Recognition of a strand edge and its flanking helices in a DUF1273 protein

The edge of a beta strand offers backbone groups that need hydrogen-bonding partners at the right spacing, while the side chains around it may call for quite different chemistry. On the target studied here, a DUF1273 family protein from Eubacteriales, such a strand lay among helices and a loop, with acidic, basic and aliphatic groups close together. The binder was a 126-residue nanobody, numbered sequentially along its chain. All structures were computed, and each effect on binding was a judgement drawn from the modelled interface, not a measurement.

The target sequence, possibly one domain of the protein: MKDMKTVCVTGPREIPKNKIEYVRQELQREIEQAIADGFTRFLSSMSNNVDLDFAAIVAKKKKQYPELYVEAVIPYSDRVKSKDKRFQELMPQCSGVKVISNERDRDCYFARNRYLVEKSERVIAVSDGKQKSDAAQTLRMAAAKGLELRIIDISDERIE

The starting nanobody: EVQLQASGGGLVQAGGSLRLSCAASGRTSSIAAMAWFRQAPGKEREFVTAIILILDITSYTDSVKGRFTISRDNAKNTVYLEMNSLKPEDTAVYYCATGVDKQNYRLGIESSYDYWGQGTQVTVSS

Here is the predicted structure of the unmutated complex.
């Protein structure tokens, strides 16, 4: 774990329905590129559909690349009890779990985002252009630290 | 092809201020990020600051944080560098640069930028 090249994901709470397939295709392409670039540790907060799609894609890739390590980064302890069906299906497929705080407090989400950035060399971000979001905060932290940023832009109405 | 014209340099005393401009022309719709680098005499060119056009995400080298501000005017395809509390060690030729890769951003790395301006001289006297 100490020597593993690490990449994390961030994204908006919701993706417009007409862009879901595009985002999944782009996430897969970026994950494949990260594997080709020697990344083996993949961090996901497991909170929104972008996080869950990312984790799902990496978990499938582990069949071909057994060395891949999927780490769930959970902001507070009780979050692991989520009743979200996809969360419940994907958590057992994660290689490890990092819980940031024992309790839900005002700082746990910022600390989760800081952990993602501090452990990673690359950030894969889905951006809808909204200035006030966890994704924007994570991107700003990552830019300040000089990380490689991979941005999947869905703010434009014209999606290829 | 993107063409860049940097301007606004000059001579200023320590503690003073300058505003640099970088005007882009040509295929400006392809621009994804814009940056300022600087090269002092006898030194390698170094990263100063950049802005990613999506979300206006900025990054600064440590020595200029709190003193320099990058901003942009989308309508004019122009990026600005506001330089305050200038120090003699800020003396350099300042270059603006643009990257057109809309998916991959390595802000402090020269090879990430596809087009470069001629530069503008900033001289800070004691």
């Amino acid at each position: 774990m100490k020597d593993m090249k690490t990449v994390c994901v961030t994204g908006p709470r919701e993706i417009p329905k007409n862009k879901i397939e595009y985002v999944r295709q782009e996430l897969q392409r970026e994950i494949e590129q990260a594997i080709a670039d020697g990344f083996t540790r993949f961090l996901s907060s497991m909170s929104n559909n972008v996080d869950l799609d990312f984790a799902a894609i990496v978990a499938k890739k582990k069949k071909q690349y057994p060395e891949l390590y999927v780490e769930a980064v959970i902001p507070y302890s009780d979050r692991v009890k989520s009743k979200d069906k996809r969360f419940q299906e994907l958590m057992p497929q994660c290689s490890g779990v990092k819980v940031i705080s024992n309790e839900r407090d005002r700082d746990c989400y910022f600390a989760r985002n800081r952990y993602l950035v501090e452990k990673s060399e690359r950030v894969i971000a889905v951006s809808d252009g909204k200035q006030k979001s966890d994704a924007a905060q994570t991107l700003r932290m990552a830019a300040a630290k000089g990380l490689e940023l991979r941005i999947i832009d869905i703010s434009d109405e014209r999606i290829e | 092809e993107v063409q860049l014209q940097a301007s606004g340099g000059g001579l200023v005393q320590a503690g003073g201020s300058l505003r640099l401009s970088c005007a882009a022309s040509g295929r400006t719709s392809s621009i994804a990020a814009m940056a300022w680098f600087r090269q002092a005499p006898g030194k390698e060119r170094e990263f100063v600051t950049a802005i990613i056009l999506i979300l206006d995400i900025t990054s600064y080298t440590d020595s200029v944080k709190g003193r320099f501000t990058i901003s942009r005017d989308n309508a004019k395809n122009t990026v600005y560098l506001e330089m305050n509390s200038l120090k003699p060690e800020d003396t350099a030729v300042y270059y603006c640069a643009t990257g057109v890769d809309k998916q991959n951003y390595r802000l402090g790395i020269e090879s990430s930028y596809d087009y470069w301006g001629q530069g503008t001289q900033v001289t800070v006297s004691s």

In the starting model, the binder's CDR3 ran alongside the target strand, pairing backbone to backbone with L149 and I151. Its CDR2 lay against the strand's end, the target loop G129 to Q131, and the helix bearing L139, R140 and A143. Each mutant was made from the best design so far and compared with it.

The first mutation, L107F, enlarged a CDR3 leucine that only grazed the target's A143. It appeared to leave predicted affinity far lower. The mutant could not be placed on the target with confidence. A rigid aromatic ring may have been too bulky for the space, although the leucine's faint contact hardly accounted for so large an effect.

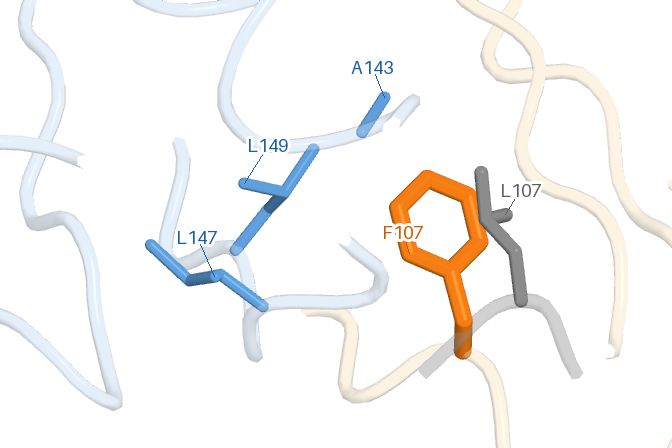
L107F near target residues A143, L147 and L149, with the old side chain gray, the new one orange and the target's residues blue. Only one of the repeated predictions is pictured each time, with dashes for its possible hydrogen bonds; only those that persist from model to model count as bonds in the text.

K102R exchanged one basic residue for another in CDR3, where the lysine brushed the target's I151. In essence, it left computed binding as it was, and the lysine stayed. The arginine made no lasting contact, so its guanidinium group apparently found no partner.

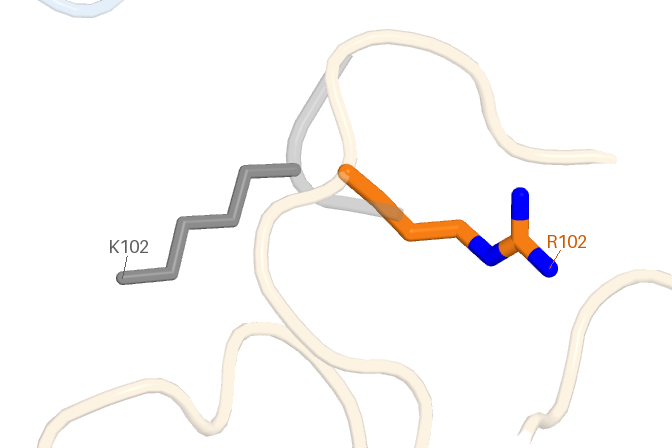
K102R, with no target residue close enough to be drawn.

R106Y replaced a CDR3 arginine that rested against the target's E148. With this mutation, predicted binding went down. No reliable pose emerged. A positive side chain beside a glutamate was plausibly useful even without a defined salt bridge, and tyrosine offered no such charge.

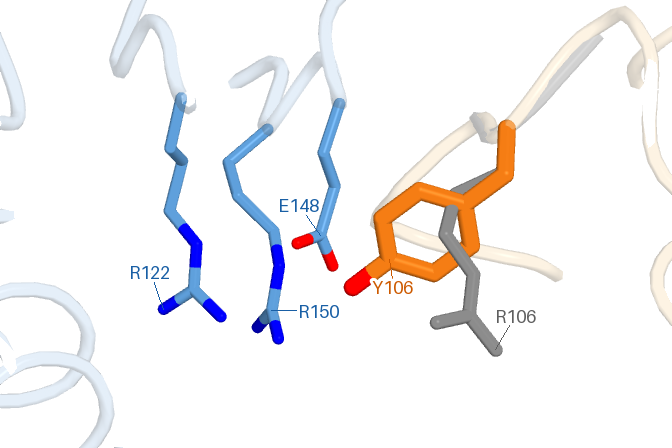
R106Y laid onto the earlier design's pose, near target residues R122, E148 and R150.

I57D put a carboxylate in CDR2, where isoleucine lay against the target's L139 and R140. The mutant was dropped, being predicted to bind far worse. Its position on the target became uncertain. A nearby arginine might seem to invite an acid, but the isoleucine probably relied on nonpolar contact with the leucine and the arginine's hydrocarbon stem, where an aspartate would be costly to strip of water.

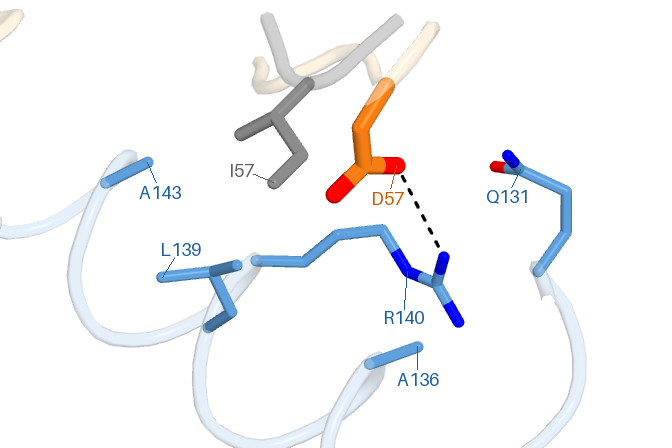
I57D among target residues A136, L139, R140 and A143.

D56A trimmed the neighbouring CDR2 aspartate, which had only glancing contact with the target's Q131. Modelled affinity came out lower. The complex was no longer well defined, which so slight a contact did not explain. The aspartate may have helped to shape its own loop.

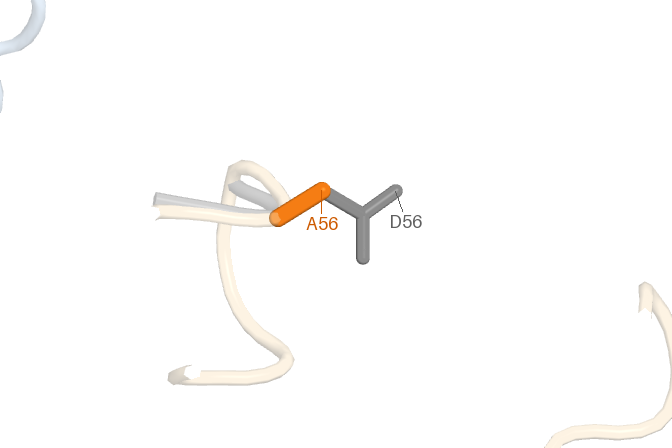
D56A, with no target residue within drawing range.

K102W put a large indole in place of the lysine that brushed the target's I151. Its effect was to reduce predicted binding. The tryptophan found no consistent contact, and the binder's adjacent Q103 lost its hydrogen bond to the target's R29, suggesting that the loop had been disturbed.

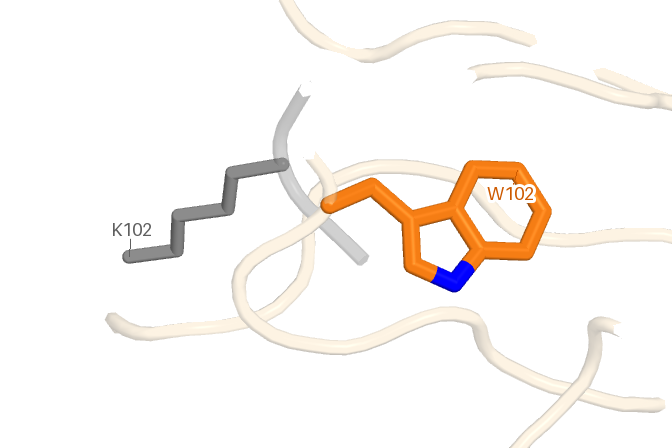
K102W, shown without target residues because none lay close enough.

I54N introduced an amide in CDR2, where isoleucine sat against the target's I151 and D153. Once it was made, computed binding fell sharply. The model gave no dependable arrangement of the two proteins. Asparagine is not much smaller than isoleucine, so the likely loss was nonpolar surface against I151.

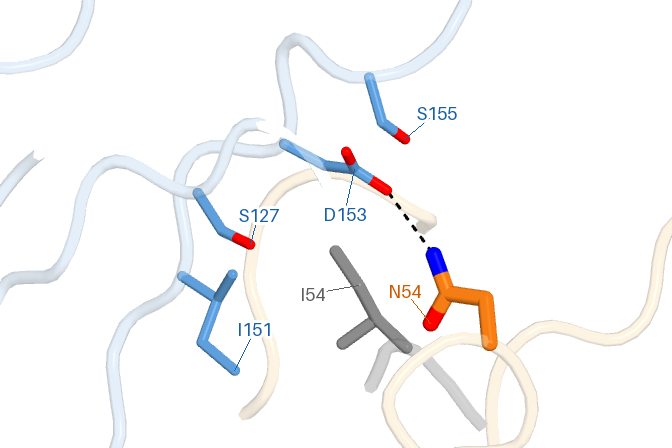
I54N beside target residues S127, I151 and D153.

K102L substituted a branched hydrocarbon for the same lysine at the margin of the target's I151. This mutant was set aside, with far weaker predicted binding. It had no trustworthy pose. Since arginine had been tolerated and neither tryptophan nor leucine was, the position seemed to prefer a flexible, positive side chain, for reasons the direct contacts did not reveal.

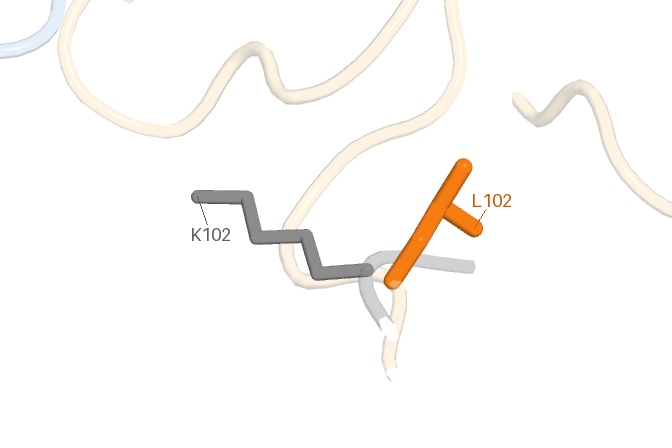
K102L, with no target residue near enough to appear.

Q103L altered a CDR3 glutamine whose side chain hydrogen-bonded to the target's E26 and R29 and whose backbone paired with I151. Predicted affinity seemed to remain where it was, and the glutamine was retained. Leucine kept the backbone pairing and leaned on I151, perhaps making up in nonpolar contact what it gave away in hydrogen bonds.

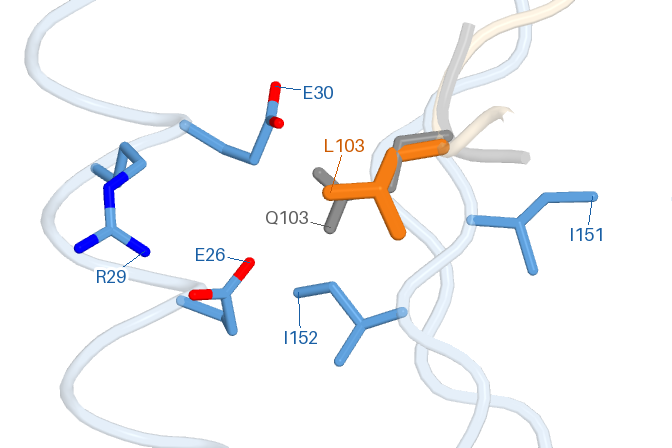
Q103L with target residues E26, R29, E30, I151 and I152.

A33S added a hydroxyl to a CDR1 alanine that had no regular contact with the target. The result was a large boost in predicted binding, and this mutant became the best design so far. The serine did not engage the target either, so no direct contact explained the gain. It may have steadied the binding loops from within the nanobody.

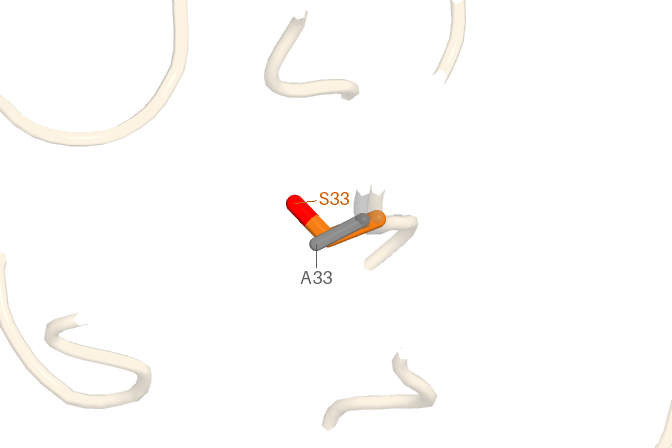
A33S, with no target residue close enough to be shown.

With S33 in place, L55F changed a CDR2 leucine that lay against the target's G129 and Q131 and, in this model, hydrogen-bonded through its backbone to R140. Computed binding dropped steeply. The mutant could not be confidently positioned. Leucine probably fitted closely against the target loop, leaving little room for a broad, flat ring.

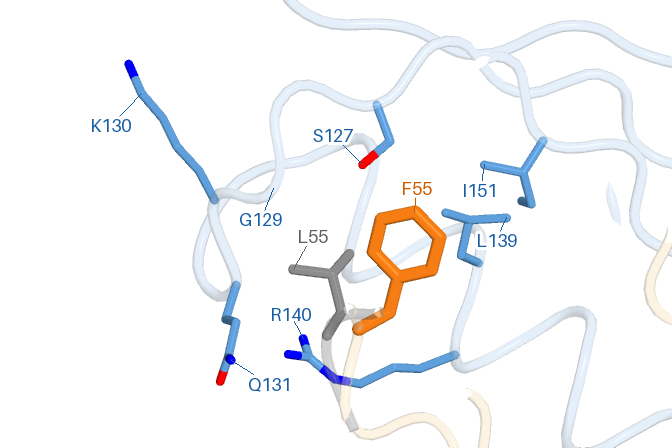
L55F among target residues G129, K130, Q131 and R140.

Q103Y replaced the glutamine that now hydrogen-bonded to the target's E26 while still pairing with the backbone of I151. The mutant was discarded, as it was expected to bind far worse. No credible pose was found. Leucine had been accepted here earlier, so the trouble was more likely the ring's size and rigidity than the loss of the amide.

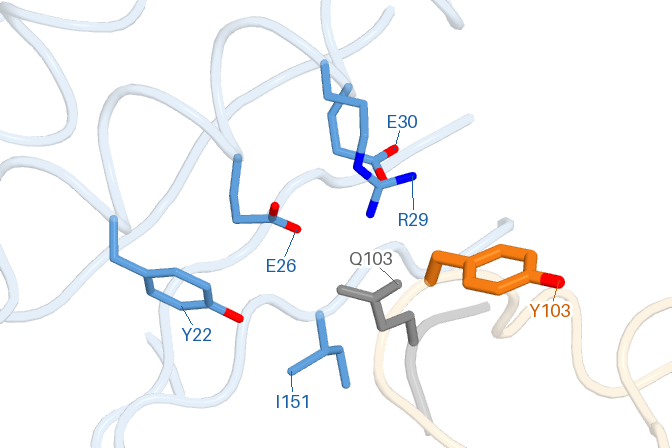
Q103Y near target residues Y22, E26, R29, E30 and I151.

Y105P acted on a CDR3 tyrosine that paired with the backbone of the target's L149 and lay over L149 and I151. It left modelled affinity much lower. Proline still touched I151, but the bond to L149 was gone, and the binder's I57 lost contact with the target's R140. Proline has no amide hydrogen and restricts the backbone, so it probably broke the strand pairing and shifted the binder.

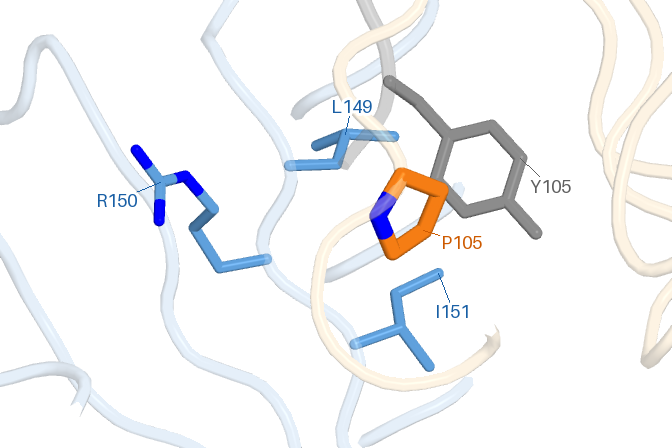
Y105P against target residues L149, R150 and I151.

G108H gave a side chain to a CDR3 glycine that made no persistent contact with the target. Its effect was to raise predicted binding, and it was carried forward with S33. The histidine settled against the target's G146, just beyond the helix end. A glycine there leaves backbone open to approach, so the gain may have come from covering it, or from making CDR3 less flexible.

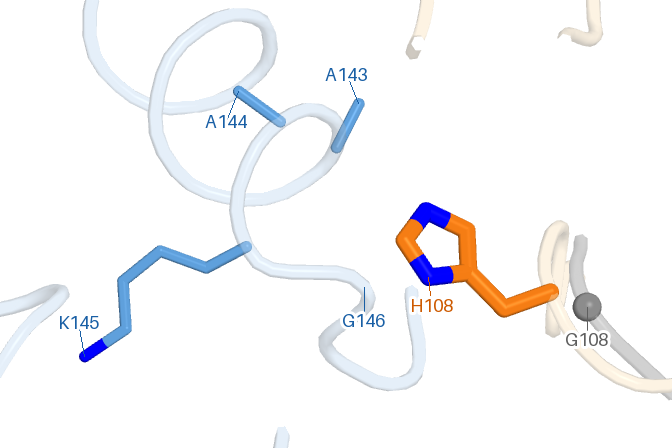
G108H beside target residues A143, A144, K145 and G146.

S59L replaced a CDR2 serine that hydrogen-bonded to the backbone of the target's A143. With leucine there, computed binding declined. The new side chain touched the target's A144 but could not form the hydrogen bond. Carbonyls in the last turn of a helix lack their usual partners, which probably made a small hydroxyl worth more than added nonpolar contact.

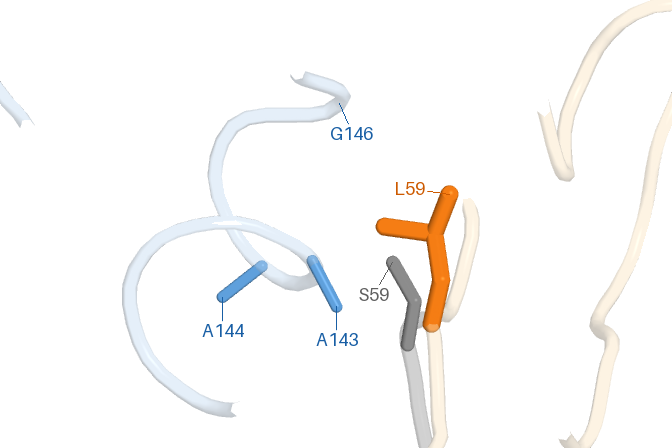
S59L near target residues A143, A144 and G146.

Q103R changed the glutamine that, in the design carrying S33 and H108, hydrogen-bonded to the target's E26, R29 and E30 and paired with I151. The mutant was kept, with better predicted binding, and became the best design so far. Arginine formed salt bridges with E26 and E30 and lay along the target's R150, I151 and I152. It preserved the backbone pairing and added a hydrogen bond to the I151 backbone, although the binder's Y105 lost its side-chain contact with L149. A slender stem ending in a positive charge seemed to suit both the strand and the acidic helix.

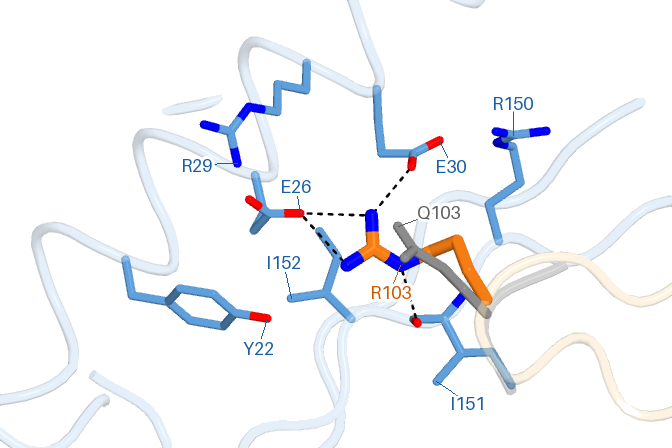
Q103R among target residues E26, E30, R150, I151 and I152.

H108N put a smaller polar residue in place of the histidine resting on the target's G146. Predicted affinity appeared about unchanged, and histidine stayed. Asparagine only skimmed G146, suggesting that the earlier gain owed less to close contact by the ring than to having a side chain in place of glycine.

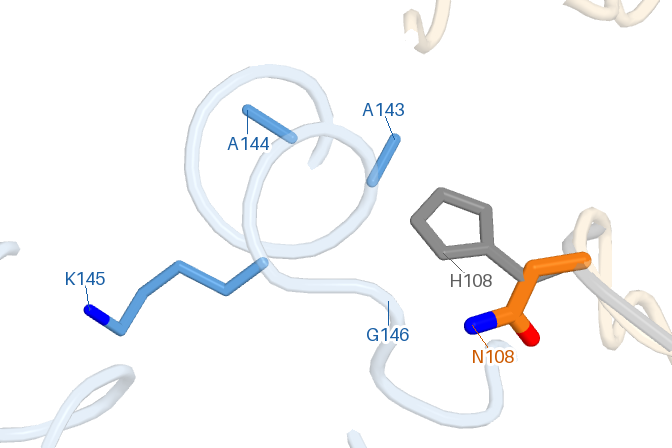
H108N beside target residues A143, A144, K145 and G146.

R103S shortened the arginine that reached the target's E26 and E30 and lay along its strand. This reduced computed binding. Serine kept only the backbone pairing with I151, and although the binder's Y105 regained contact with L149, that did not compensate. The comparison supported a real contribution from the arginine side chain.

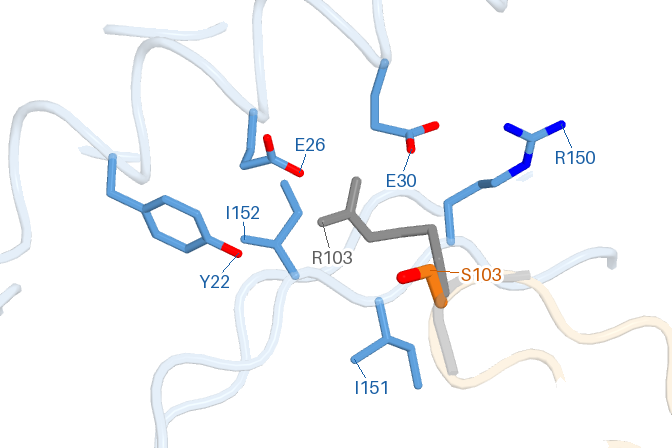
R103S with target residues E26, E30, R150, I151 and I152.

The best design overall was A33S/Q103R/G108H, which had a confidently modelled interface and was predicted to bind far better than the starting nanobody.

Its sequence: EVQLQASGGGLVQAGGSLRLSCAASGRTSSIASMAWFRQAPGKEREFVTAIILILDITSYTDSVKGRFTISRDNAKNTVYLEMNSLKPEDTAVYYCATGVDKRNYRLHIESSYDYWGQGTQVTVSS

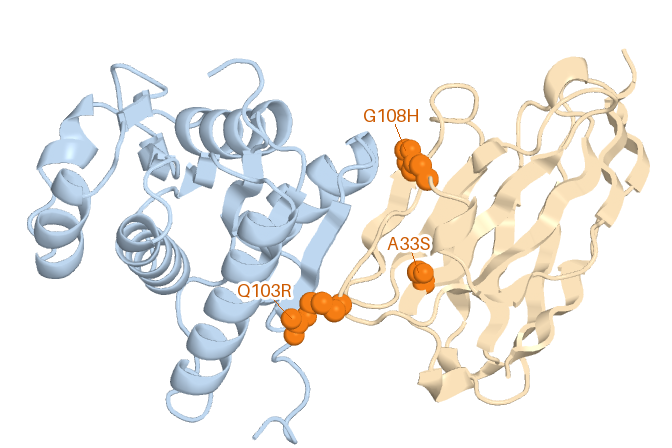
The final complex, with the target pale blue, the binder pale orange and the side chains that differ from the start as orange spheres.

For this target, the predictions favored a CDR3 that paired through binder positions 103 and 105 with the backbone of the target's I151 and L149, with no proline at 105. Position 103 did best with a long, positive side chain reaching the target's E26 and E30, and arginine was preferred to tyrosine at 106, beside the target's E148. In CDR2, they favored aliphatic residues at 54, 55 and 57, against the target's strand end, its G129 to Q131 loop and its L139 and R140, respectively, and a small hydrogen-bond donor at 59 for the backbone of A143.

At the margins of the binder's interface, they favored serine at 33, aspartate at 56, a basic residue at 102, and histidine or asparagine at 108. They weighed against polar replacements at 54 and 57 and against aromatic rings at 55, 102, 103 and 107. The large predicted gain at position 33 suggested that support for the binding loops deserved attention alongside the contacts themselves.